The target was a predicted transcriptional regulator from Haloferacales that contains an HTH domain, and the sequence used may cover only one domain of it.

Target sequence: MDIDEFVGLTRRSSVLGALREGPLDRRDLQERVGVSRPTIHRQVRALEADGLVVKRDGEFALTPVGELAAAEFARVFEVMDTVSALSRVVRWLPAAEFDFDFARLRDAEVVLPHHNDPFAPTRRMLRRIHGADRIRMVTYTFLPEGDPATRRCFIEADQYFEGVLDPTLVETLLADPAATAHFEDLLAQGSTIAVAADSVPLVLIIADETVILGAVDESGCPQGLVVSDDEVIRRWAEETVDSYLADARQVSLDDIGTRAVIADGGT

Starting binder sequence: MTPSEELMALLDEWKDIKRNKDKLSKEEIEEIIESLKEQIEDAEERVEELAEEGDPSNFKALMNLSLIIFWAEQMIEFLEELLN

Modelled complex:
Amino acid sequence: MDIDEFVGLTRRSSVLGALREGPLDRRDLQERVGVSRPTIHRQVRALEADGLVVKRDGEFALTPVGELAAAEFARVFEVMDTVSALSRVVRWLPAAEFDFDFARLRDAEVVLPHHNDPFAPTRRMLRRIHGADRIRMVTYTFLPEGDPATRRCFIEADQYFEGVLDPTLVETLLADPAATAHFEDLLAQGSTIAVAADSVPLVLIIADETVILGAVDESGCPQGLVVSDDEVIRRWAEETVDSYLADARQVSLDDIGTRAVIADGGT
Amino acid sequence: MTPSEELMALLDEWKDIKRNKDKLSKEEIEEIIESLKEQIEDAEERVEELAEEGDPSNFKALMNLSLIIFWAEQMIEFLEELLN
């Protein structure tokens, strides 16, 4: 199939997609596809000539080969939507840290900010975190930057938590009495909070078996969230957390208690 | 009330709801759900207004309003399950 034949079939793929749910007459096809009557007539005739569509009782239906073609185009559009979304956030992803094939992100969920919902990525992240029993993370920020109320939102005390945090982030949190109190509760219940040996170059969260990558710009504003259930990505994520944790210094209740007294700022 | 103070109040209410779930009547649950829906609508309007301004000083308020929406939605889901 040459490029012109492929482009022609691609232009008709909206008709194939519309018919995946069942037969439609010409008027229904026009509404679904959003083209003129002469255009829909030509597209259907071409698909009939290719053996992809048949007409039965005034309605058009996919042939078995047409069903295959429709399914393949639906998959291509779905993947290309993901590719488009990834291209908008890739500059803020830690691609240098990946040891898996980038193509494994083809099935990922990419959550982008919207005009009237600039923190949609943050809310999606929190929904995954609060729905999980076990959280492991390596991060340089809790996005977005917040006051004491925001810091209460991140991890509930009844969840198991293992976090390796950027040294600068830890300094900020321990200067905040509300965040300090929250971390005391987590530690008392057996969770792990650790300070990374060096700067942390990524926002990586593992919520149960789901991997979450934060795409955060230089101002700390969320530009996107990438969510994957891929097993190879999960293995990379688990090994990454283990590696950072092995070099990190664990925070004790003593460390928090002393820091909280010194940092007395009430909020 | 600032968005930060509003968020803290909402989180305290969430704690109270979870603790007292067995004491809430069906009517009380429905009233709380309607109040939360109104709070979500108000927060969504505020987010739209502040986002249009484009002022970087609104970043913290936008974040807290977005979290208010998130937690109010979680509370509604929880309460709706209690009604089934």
């Amino acid at each position: 199939m040459d490029i012109d034949e492929f482009v022609g079939l691609t232009r008709r793929s909206s008709v194939l997609g519309a018919l995946r749910e069942g037969p439609l007459d010409r008027r229904d096809l026009q509404e679904r596809v959003g083209v003129s009557r002469p255009t829909i007539h030509r597209q259907v005739r071409a698909l009939e000539a290719d053996g992809l569509v048949v007409k039965r009782d005034g309605e058009f239906a996919l042939t078995p080969v047409g069903e295959l073609a429709a399914a393949e185009f639906a998959r291509v559009f779905e993947v290309m939507d993901t590719v488009s979304a990834l291209s908008r956030v890739v500059r803020w992803l830690p691609a240098a840290e990946f040891d898996f094939d980038f193509a494994r992100l083809r099935d990922a969920e990419v959550v982008l900010p919207h005009h009237n919902d600039p923190f949609a990525p943050t809310r999606r992240m929190l929904r995954r975190i609060h729905g999980a029993d076990r959280i492991r993370m390596v991060t340089y920020t809790f996005l977005p930057e917040g006051d004491p109320a925001t810091r209460r939102c991140f991890i509930e005390a009844d969840q198991y938590f293992e976090g390796v945090l950027d040294p600068t982030l830890v300094e900020t949190l321990l200067a905040d009495p509300a965040a300090t109190a929250h971390f005391e509760d987590l530690l008392a219940q057996g969770s792990t909070i650790a300070v990374a040996a060096d700067s942390v170059p990524l926002v990586l969260i593992i919520a149960d078996e789901t991997v979450i990558l934060g795409a955060v710009d230089e101002s700390g504003c969320p530009q996107g969230l990438v969510v994957s259930d891929d097993e190879v990505i999960r293995r990379w994520a688990e090994e990454t957390v283990d590696s950072y944790l092995a070099d990190a210094r664990q925070v004790s209740l003593d460390d928090i208690g002393t820091r909280a007294v010194i940092a007395d700022g009430g909020t | 009330m600032t968005p930060s103070e509003e968020l803290m109040a909402l989180l305290d209410e969430w704690k109270d709801i979870k603790r007292n779930k067995d004491k809430l009547s069906k009517e009380e649950i429905e009233e709380i759900i309607e109040s939360l829906k109104e709070q979500i609508e108000d927060a969504e309007e505020r987010v739209e207004e502040l986002a249009e301004e484009g002022d970087p000083s609104n970043f913290k308020a936008l974040m807290n309003l977005s979290l208010i929406i998130f937690w109010a939605e979680q509370m509604i889901e929880f309460l709706e399950e209690l009604l089934n």

All structures and binding effects described here were predicted by computation, and none was measured in an experiment.

## Variant 1: S4H+F59S+S66E

S4H+F59S+S66E gave a far poorer predicted binder than the starting design, which stayed on as the parent. In the parent, binder Ser4 hydrogen-bonded to target Asp147, and binder Phe59 lay against target Phe119, Pro144 and Cys221. Binder Ser66 touched target Phe119 and hydrogen-bonded to Arg123. The variant could not be placed reliably on the target, so its contacts were unknown. Losing the large side chain at 59 may have hurt, but the three swaps could not be separated.

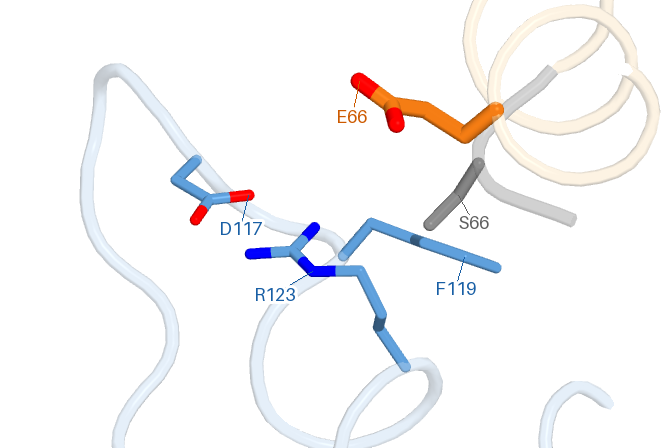
S66E is shown near target Asp117, Phe119 and Arg123, with the old side chain in gray, the new one in orange and target residues in blue. The close-ups each come from a single predicted structure, whose polar contacts are dashed; the description keeps to bonds found in a majority of the models.

## Variant 2: M63F

M63F was predicted to be tolerated, with no clear gain or loss. Met63, in the binder's third helix, rested on target Phe119, Pro144 and Thr150. The new ring kept Phe119 and traded the others for Thr122, Leu143 and Gly146, while binder Leu11 lost target Arg152. Either hydrophobic side chain seemed able to fill this site. The swap was not carried forward.

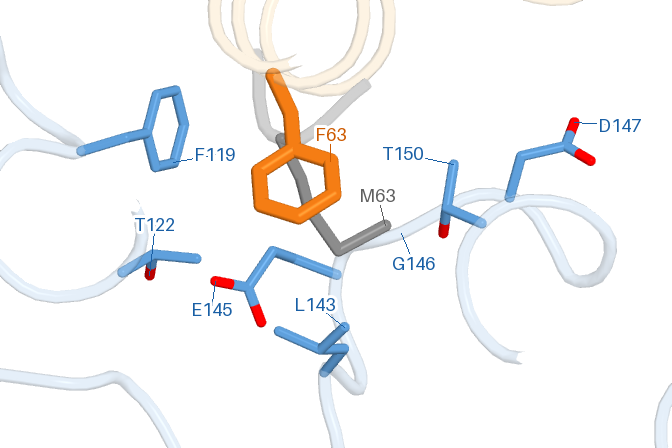
M63F is shown with target Phe119, Thr122, Leu143, Gly146 and Thr150.

## Variant 3: M8Q

Predicted binding was essentially unchanged by M8Q, and the parent stayed as it was. Met8, in the binder's first helix, sat against target Ala149, whereas Gln8 only grazed Ala149 and Arg152. Elsewhere, binder Glu52 reached target His115 and binder Leu62 reached target Pro118. The methionine contact was probably minor, or its loss was offset by these additions.

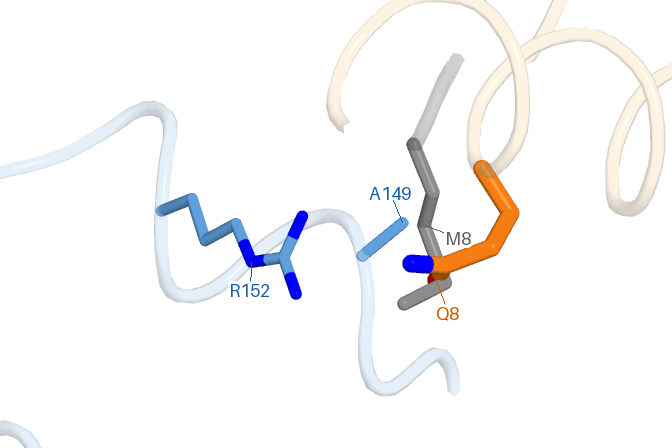
M8Q is shown beside target Ala149 and Arg152.

## Variant 4: L7S+M63T+L67W

The combination L7S+M63T+L67W was predicted to be severely damaging and was dropped. Binder Leu7 had covered target Ala149 and Cys153, binder Met63 had filled the site beside target Phe119, and binder Leu67 had met target Leu126, Thr150 and Cys153. No dependable model of the new complex emerged. Making two hydrophobic side chains small and polar while enlarging a third plausibly spoiled the fit, though no single swap could be blamed.

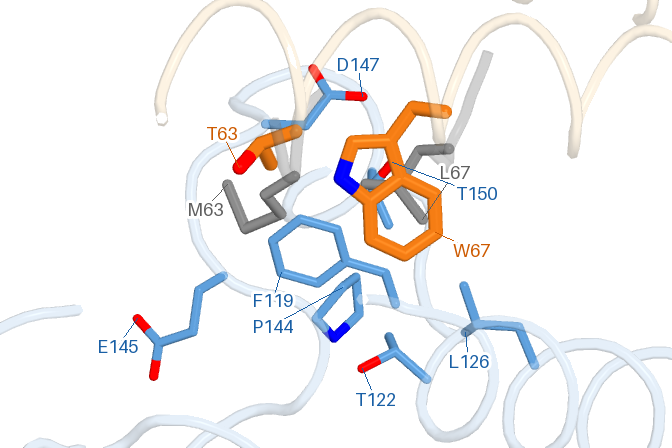
L67W and M63T are shown among target Phe119, Leu126, Pro144 and Thr150.

## Variant 5: M63F+S66Y+Q74I

M63F+S66Y+Q74I made a better predicted binder and became the parent. All three swaps lay in the binder's third helix. Phe63 contacted target Phe119, Thr122, Glu145 and Gly146, giving up methionine's contacts with Pro144 and Thr150. Binder Tyr66 lay against target Phe119 and Arg123 without serine's hydrogen bond. Binder Ile74 settled against target His130, where Gln74 had only brushed Arg127.

Binder Phe59 also shifted from target Pro144 to Glu145, and the first helix lost some contact with target Ala149 and Arg152. Added nonpolar surface along the third helix may explain the gain. Since M63F alone had been neutral, the benefit probably required at least one of the other swaps.

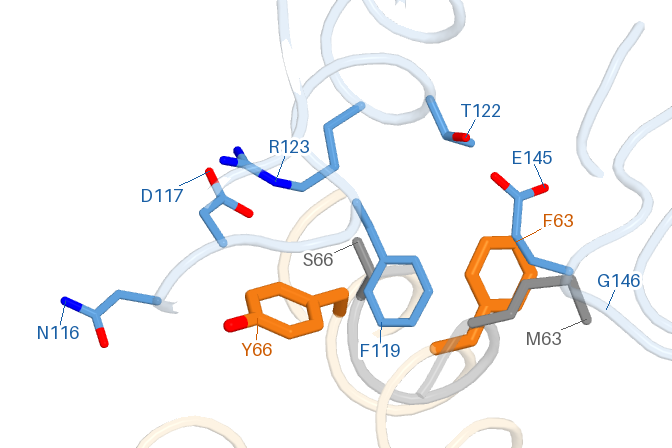
M63F and S66Y are shown with target Phe119, Thr122, Arg123, Glu145 and Gly146.

## Variant 6: F59R

The single swap F59R was predicted to be advantageous and was carried forward. Binder Phe59 had leaned on target Phe119 and Glu145. Arg59 preserved those contacts and added a salt bridge to Glu145. Arginine probably suited the spot because its aliphatic stem could lie against an aromatic ring while its charged tip paired with the acid. Farther along the helix, binder Leu67, Phe70 and Trp71 all gained contact with target Phe154, which may also have helped, although Trp71 lost target Glu156.

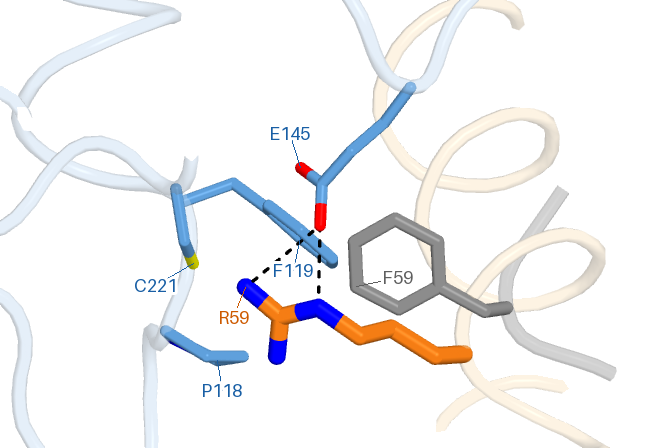
F59R is shown near target Pro118, Phe119, Glu145 and Cys221.

## Variant 7: Y66S

Restoring serine with Y66S produced a better predicted binder, which took over as the parent. In the preceding model, binder Tyr66 hydrogen-bonded to the backbone of target Asn116 and touched Pro118, Phe119 and Arg123. Ser66 retained only Arg123.

These direct losses did not explain the improvement, but the neighbours offered a clue. Binder Arg59 gained target Cys221, binder Leu62 gained target Phe119 and binder Phe70 gained target Arg123, although binder Phe63 lost target Thr122. A small residue at 66 may have let the surrounding helix seat more comfortably.

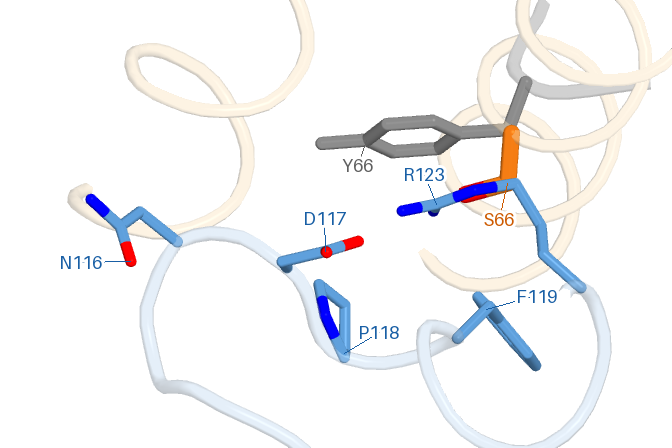
Y66S is shown with target Asn116, Pro118, Phe119 and Arg123.

## Variant 8: F63Q

F63Q was predicted to be strongly damaging, so the parent was kept. Binder Phe63 had nestled among target Phe119, Leu143, Glu145 and Gly146. Of these, Gln63 kept only Phe119, adding a hydrogen bond to the backbone of target Pro144. Binder Leu11 also lost target Thr150 and Cys153, and the salt bridge from binder Lys60 to target Asp147 disappeared. This isolated swap suggested that a polar amide, even one with a hydrogen-bond partner, could not replace hydrophobic bulk at 63.

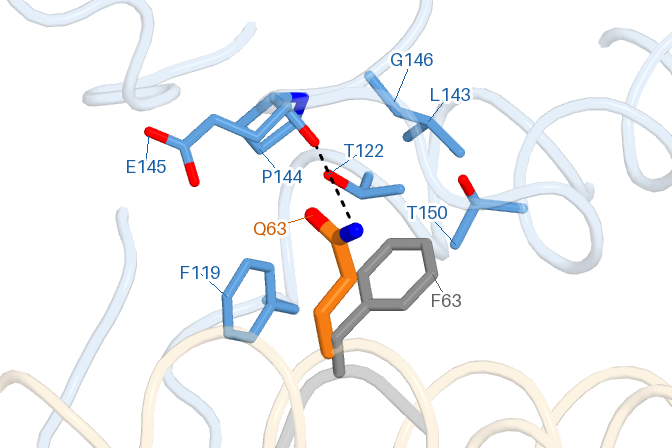
F63Q is shown among target Phe119, Leu143, Pro144, Glu145 and Gly146.

## Variant 9: L11Y+A51N+F63Y

With L11Y+A51N+F63Y, the design became a poorer predicted binder and was set aside. Binder Tyr11 kept leucine's contact with target Cys153 but lost Thr150. In the binder's second helix, Ala51 had sat against target His115, while Asn51 only skimmed His115 and Asn116. Binder Tyr63 held most of phenylalanine's contacts but lost target Leu143. Its hydroxyl may have been unwelcome in a site suited to nonpolar groups, though the other swaps could equally have been responsible.

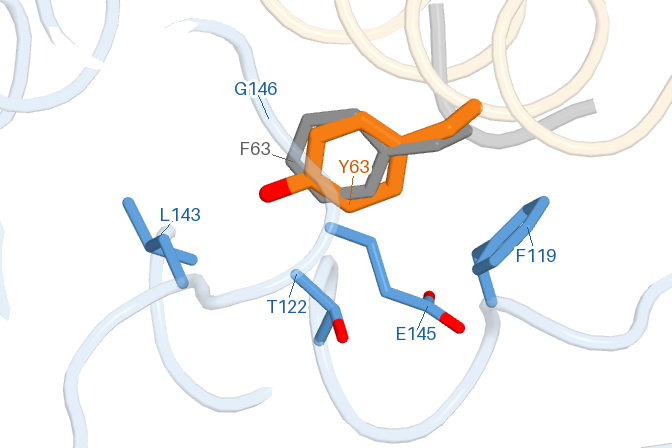
F63Y is shown with target Phe119, Thr122, Leu143, Glu145 and Gly146.

## Variant 10: F63D+F70D+E73Q

F63D+F70D+E73Q yielded a much poorer predicted binder and was discarded. In the parent, binder Phe63 filled the site beside target Phe119 and Leu143, and binder Phe70 lay among target Arg123, Leu126, Arg127 and Phe154. Binder Glu73 formed a salt bridge with target Arg127. The variant's placement was too uncertain for contacts to be read. Replacing both rings with short carboxylates, which are costly to bury, was a likely cause, but individual effects were unresolved.

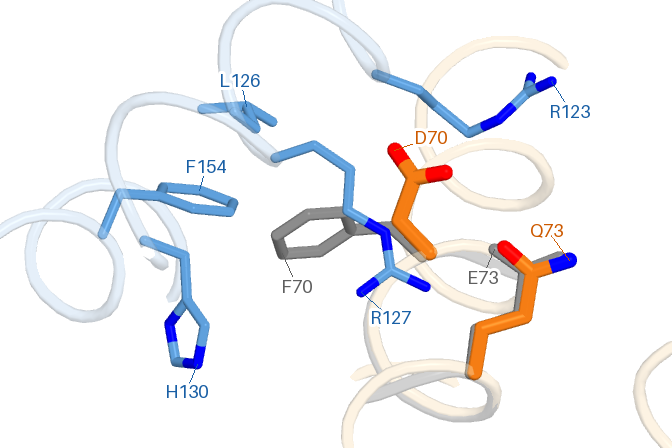
F70D and E73Q are shown laid onto the parent's pose, near target Arg123, Leu126, Arg127, His130 and Phe154.

## Variant 11: A51R+E52D+L62I

Together, A51R+E52D+L62I were predicted to be damaging, and none was retained. Binder Arg51 exchanged alanine's contact with target His115 for contact with Asn116, including a backbone hydrogen bond. Binder Asp52 lost glutamate's faint touch on target His115. Binder Ile62 kept target Phe119 but, unlike leucine, missed Pro118.

Nearby, binder Arg59 lost target Cys221, and binder Phe63 moved from target Leu143 to Thr122. The new hydrogen bonding, which also linked binder Asn64 to target Asp147, apparently did not repay the disturbed packing.

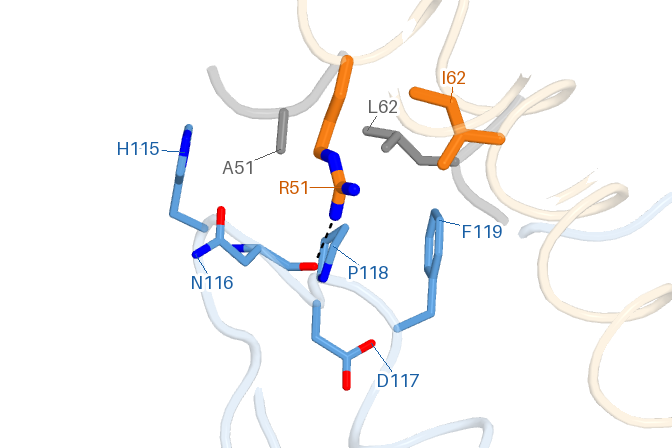
A51R and L62I are shown beside target His115, Asn116, Pro118 and Phe119.

## Variant 12: E73Q

On its own, E73Q was predicted to be tolerated, faring about the same as the parent without replacing it. Binder Glu73's salt bridge to target Arg127 gave way to a glancing contact, and binder Ile74 also lost touch with that arginine. The bridge seemed dispensable, perhaps because binder Glu77 also paired with Arg127. This pointed to the aspartates as the likelier source of damage in variant 10.

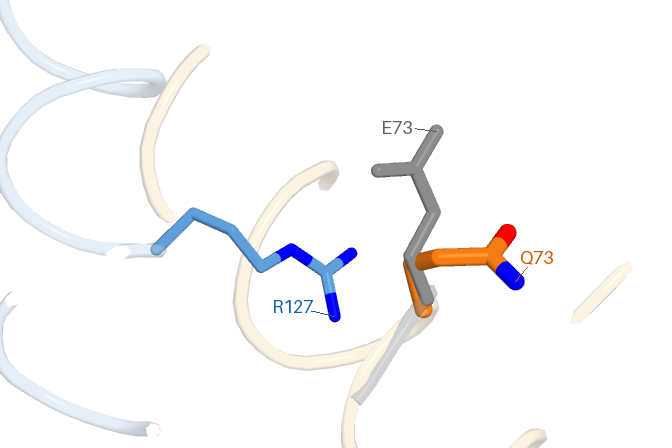
E73Q is shown next to target Arg127.

## Variant 13: S4Q+L7A+F70W

S4Q+L7A+F70W was a poorer predicted binder, leaving the parent in place. Binder Gln4 maintained serine's hydrogen bond to target Asp147, while binder Ala7 no longer reached target Thr150. Binder Trp70 kept target Arg123 and Leu126 but contacted Phe119 and Thr122 in place of Arg127 and Phe154. Binder Ser66 lost target Arg123, and binder Leu67 lost target Phe154.

The larger ring may have displaced its neighbours, or the shortened side chain at 7 may have left a gap. New polar links from binder Asp12 to target Arg152 and from binder Trp14 to target Glu156 did not rescue the variant.

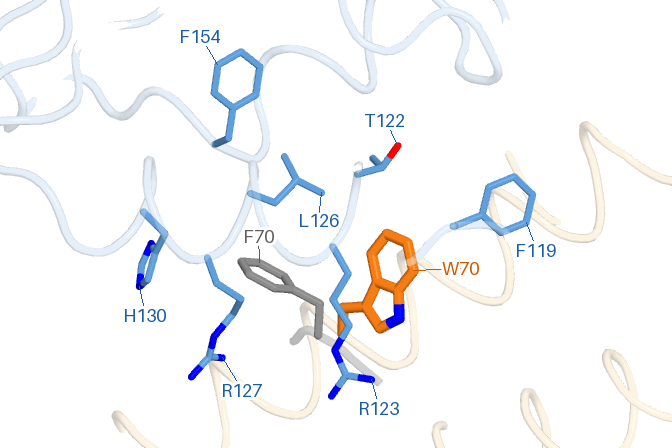
F70W is shown among target Phe119, Thr122, Arg123, Leu126, Arg127 and Phe154.

## Variant 14: R59Y+K60N+F63M

The swaps R59Y+K60N+F63M were predicted to be damaging and were not adopted. Binder Tyr59 still touched target Phe119 and Cys221 but lacked arginine's salt bridge to Glu145. Binder Asn60 likewise lost lysine's bridge to target Asp147. Binder Met63 kept target Phe119 and Glu145, exchanging Leu143 and Gly146 for Pro144 and Thr150. Because methionine and phenylalanine had been comparable in variant 2, losing positive charge beside this acidic loop was a plausible explanation, although the background had since changed.

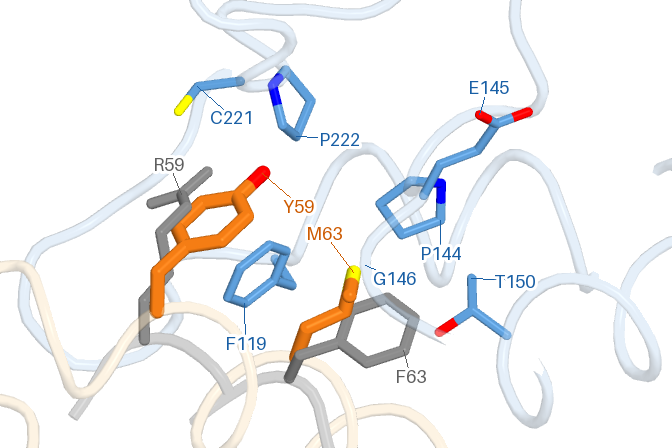
F63M and R59Y are shown with target Phe119, Pro144, Glu145, Thr150 and Cys221.

## Variant 15: L62H+F70M+E77L

L62H+F70M+E77L resulted in a poorer predicted binder, and the parent stood. Binder His62 touched target Pro118 and Phe119 as leucine had. Binder Met70 retained target Arg123, Leu126 and Arg127 but missed Phe154, and binder Leu77 gave up glutamate's salt bridge to Arg127. Binder Arg59, Phe63 and Ser66 lost target Cys221, Leu143 and Arg123, respectively. The missing aromatic contact, the missing charge and the greater polarity at 62 could each have contributed.

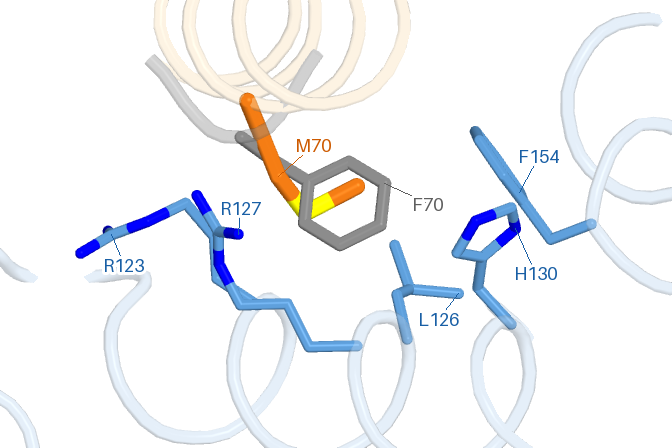
F70M is shown near target Arg123, Leu126, Arg127, His130 and Phe154.

## The best design and what the predictions favored

Variant 7 was the best design overall and a far better predicted binder than the start, with a confidently modelled interface. It carried F59R+M63F+Q74I, position 66 having returned to serine.

Final binder sequence: MTPSEELMALLDEWKDIKRNKDKLSKEEIEEIIESLKEQIEDAEERVEELAEEGDPSNRKALFNLSLIIFWAEIMIEFLEELLN

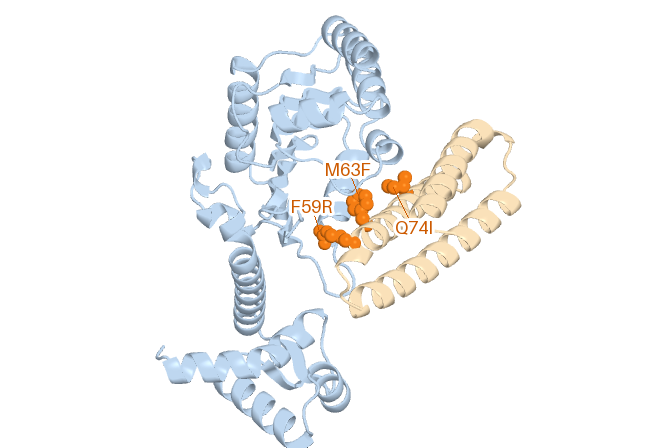
The whole final complex is shown with the target in pale blue, the binder in pale orange and the side chains that differ from the start as orange spheres.

The predictions favored an interface carried by the binder's third helix. Position 63 called for a sizeable hydrophobic side chain beside target Phe119 and the loop from Leu143 to Gly146. Phenylalanine served, methionine matched it in the starting background, and glutamine was strongly disfavored. Arginine was preferred to phenylalanine at binder position 59, facing target Glu145, and serine to tyrosine at binder position 66, facing target Arg123.

Other preferences were less certain because they rested on combined swaps or modelled contacts. Binder Leu67, Phe70, Trp71 and Ile74 covered the target patch around Leu126, His130 and Phe154, while binder Leu62 covered target Pro118 and Phe119. Binder Leu7 and Leu11 gave support at target Thr150. Binder Lys60 complemented target Asp147, and binder Glu73 and Glu77 complemented target Arg127, though the charge at 73 could be spared.

Overall, the predictions favored a hydrophobic centre, with positive charge toward the target's acidic loop. They argued against polar or acidic residues at 63 and, more tentatively, against replacing Phe70, shrinking the supporting leucines or trading nonpolar packing for peripheral hydrogen bonds.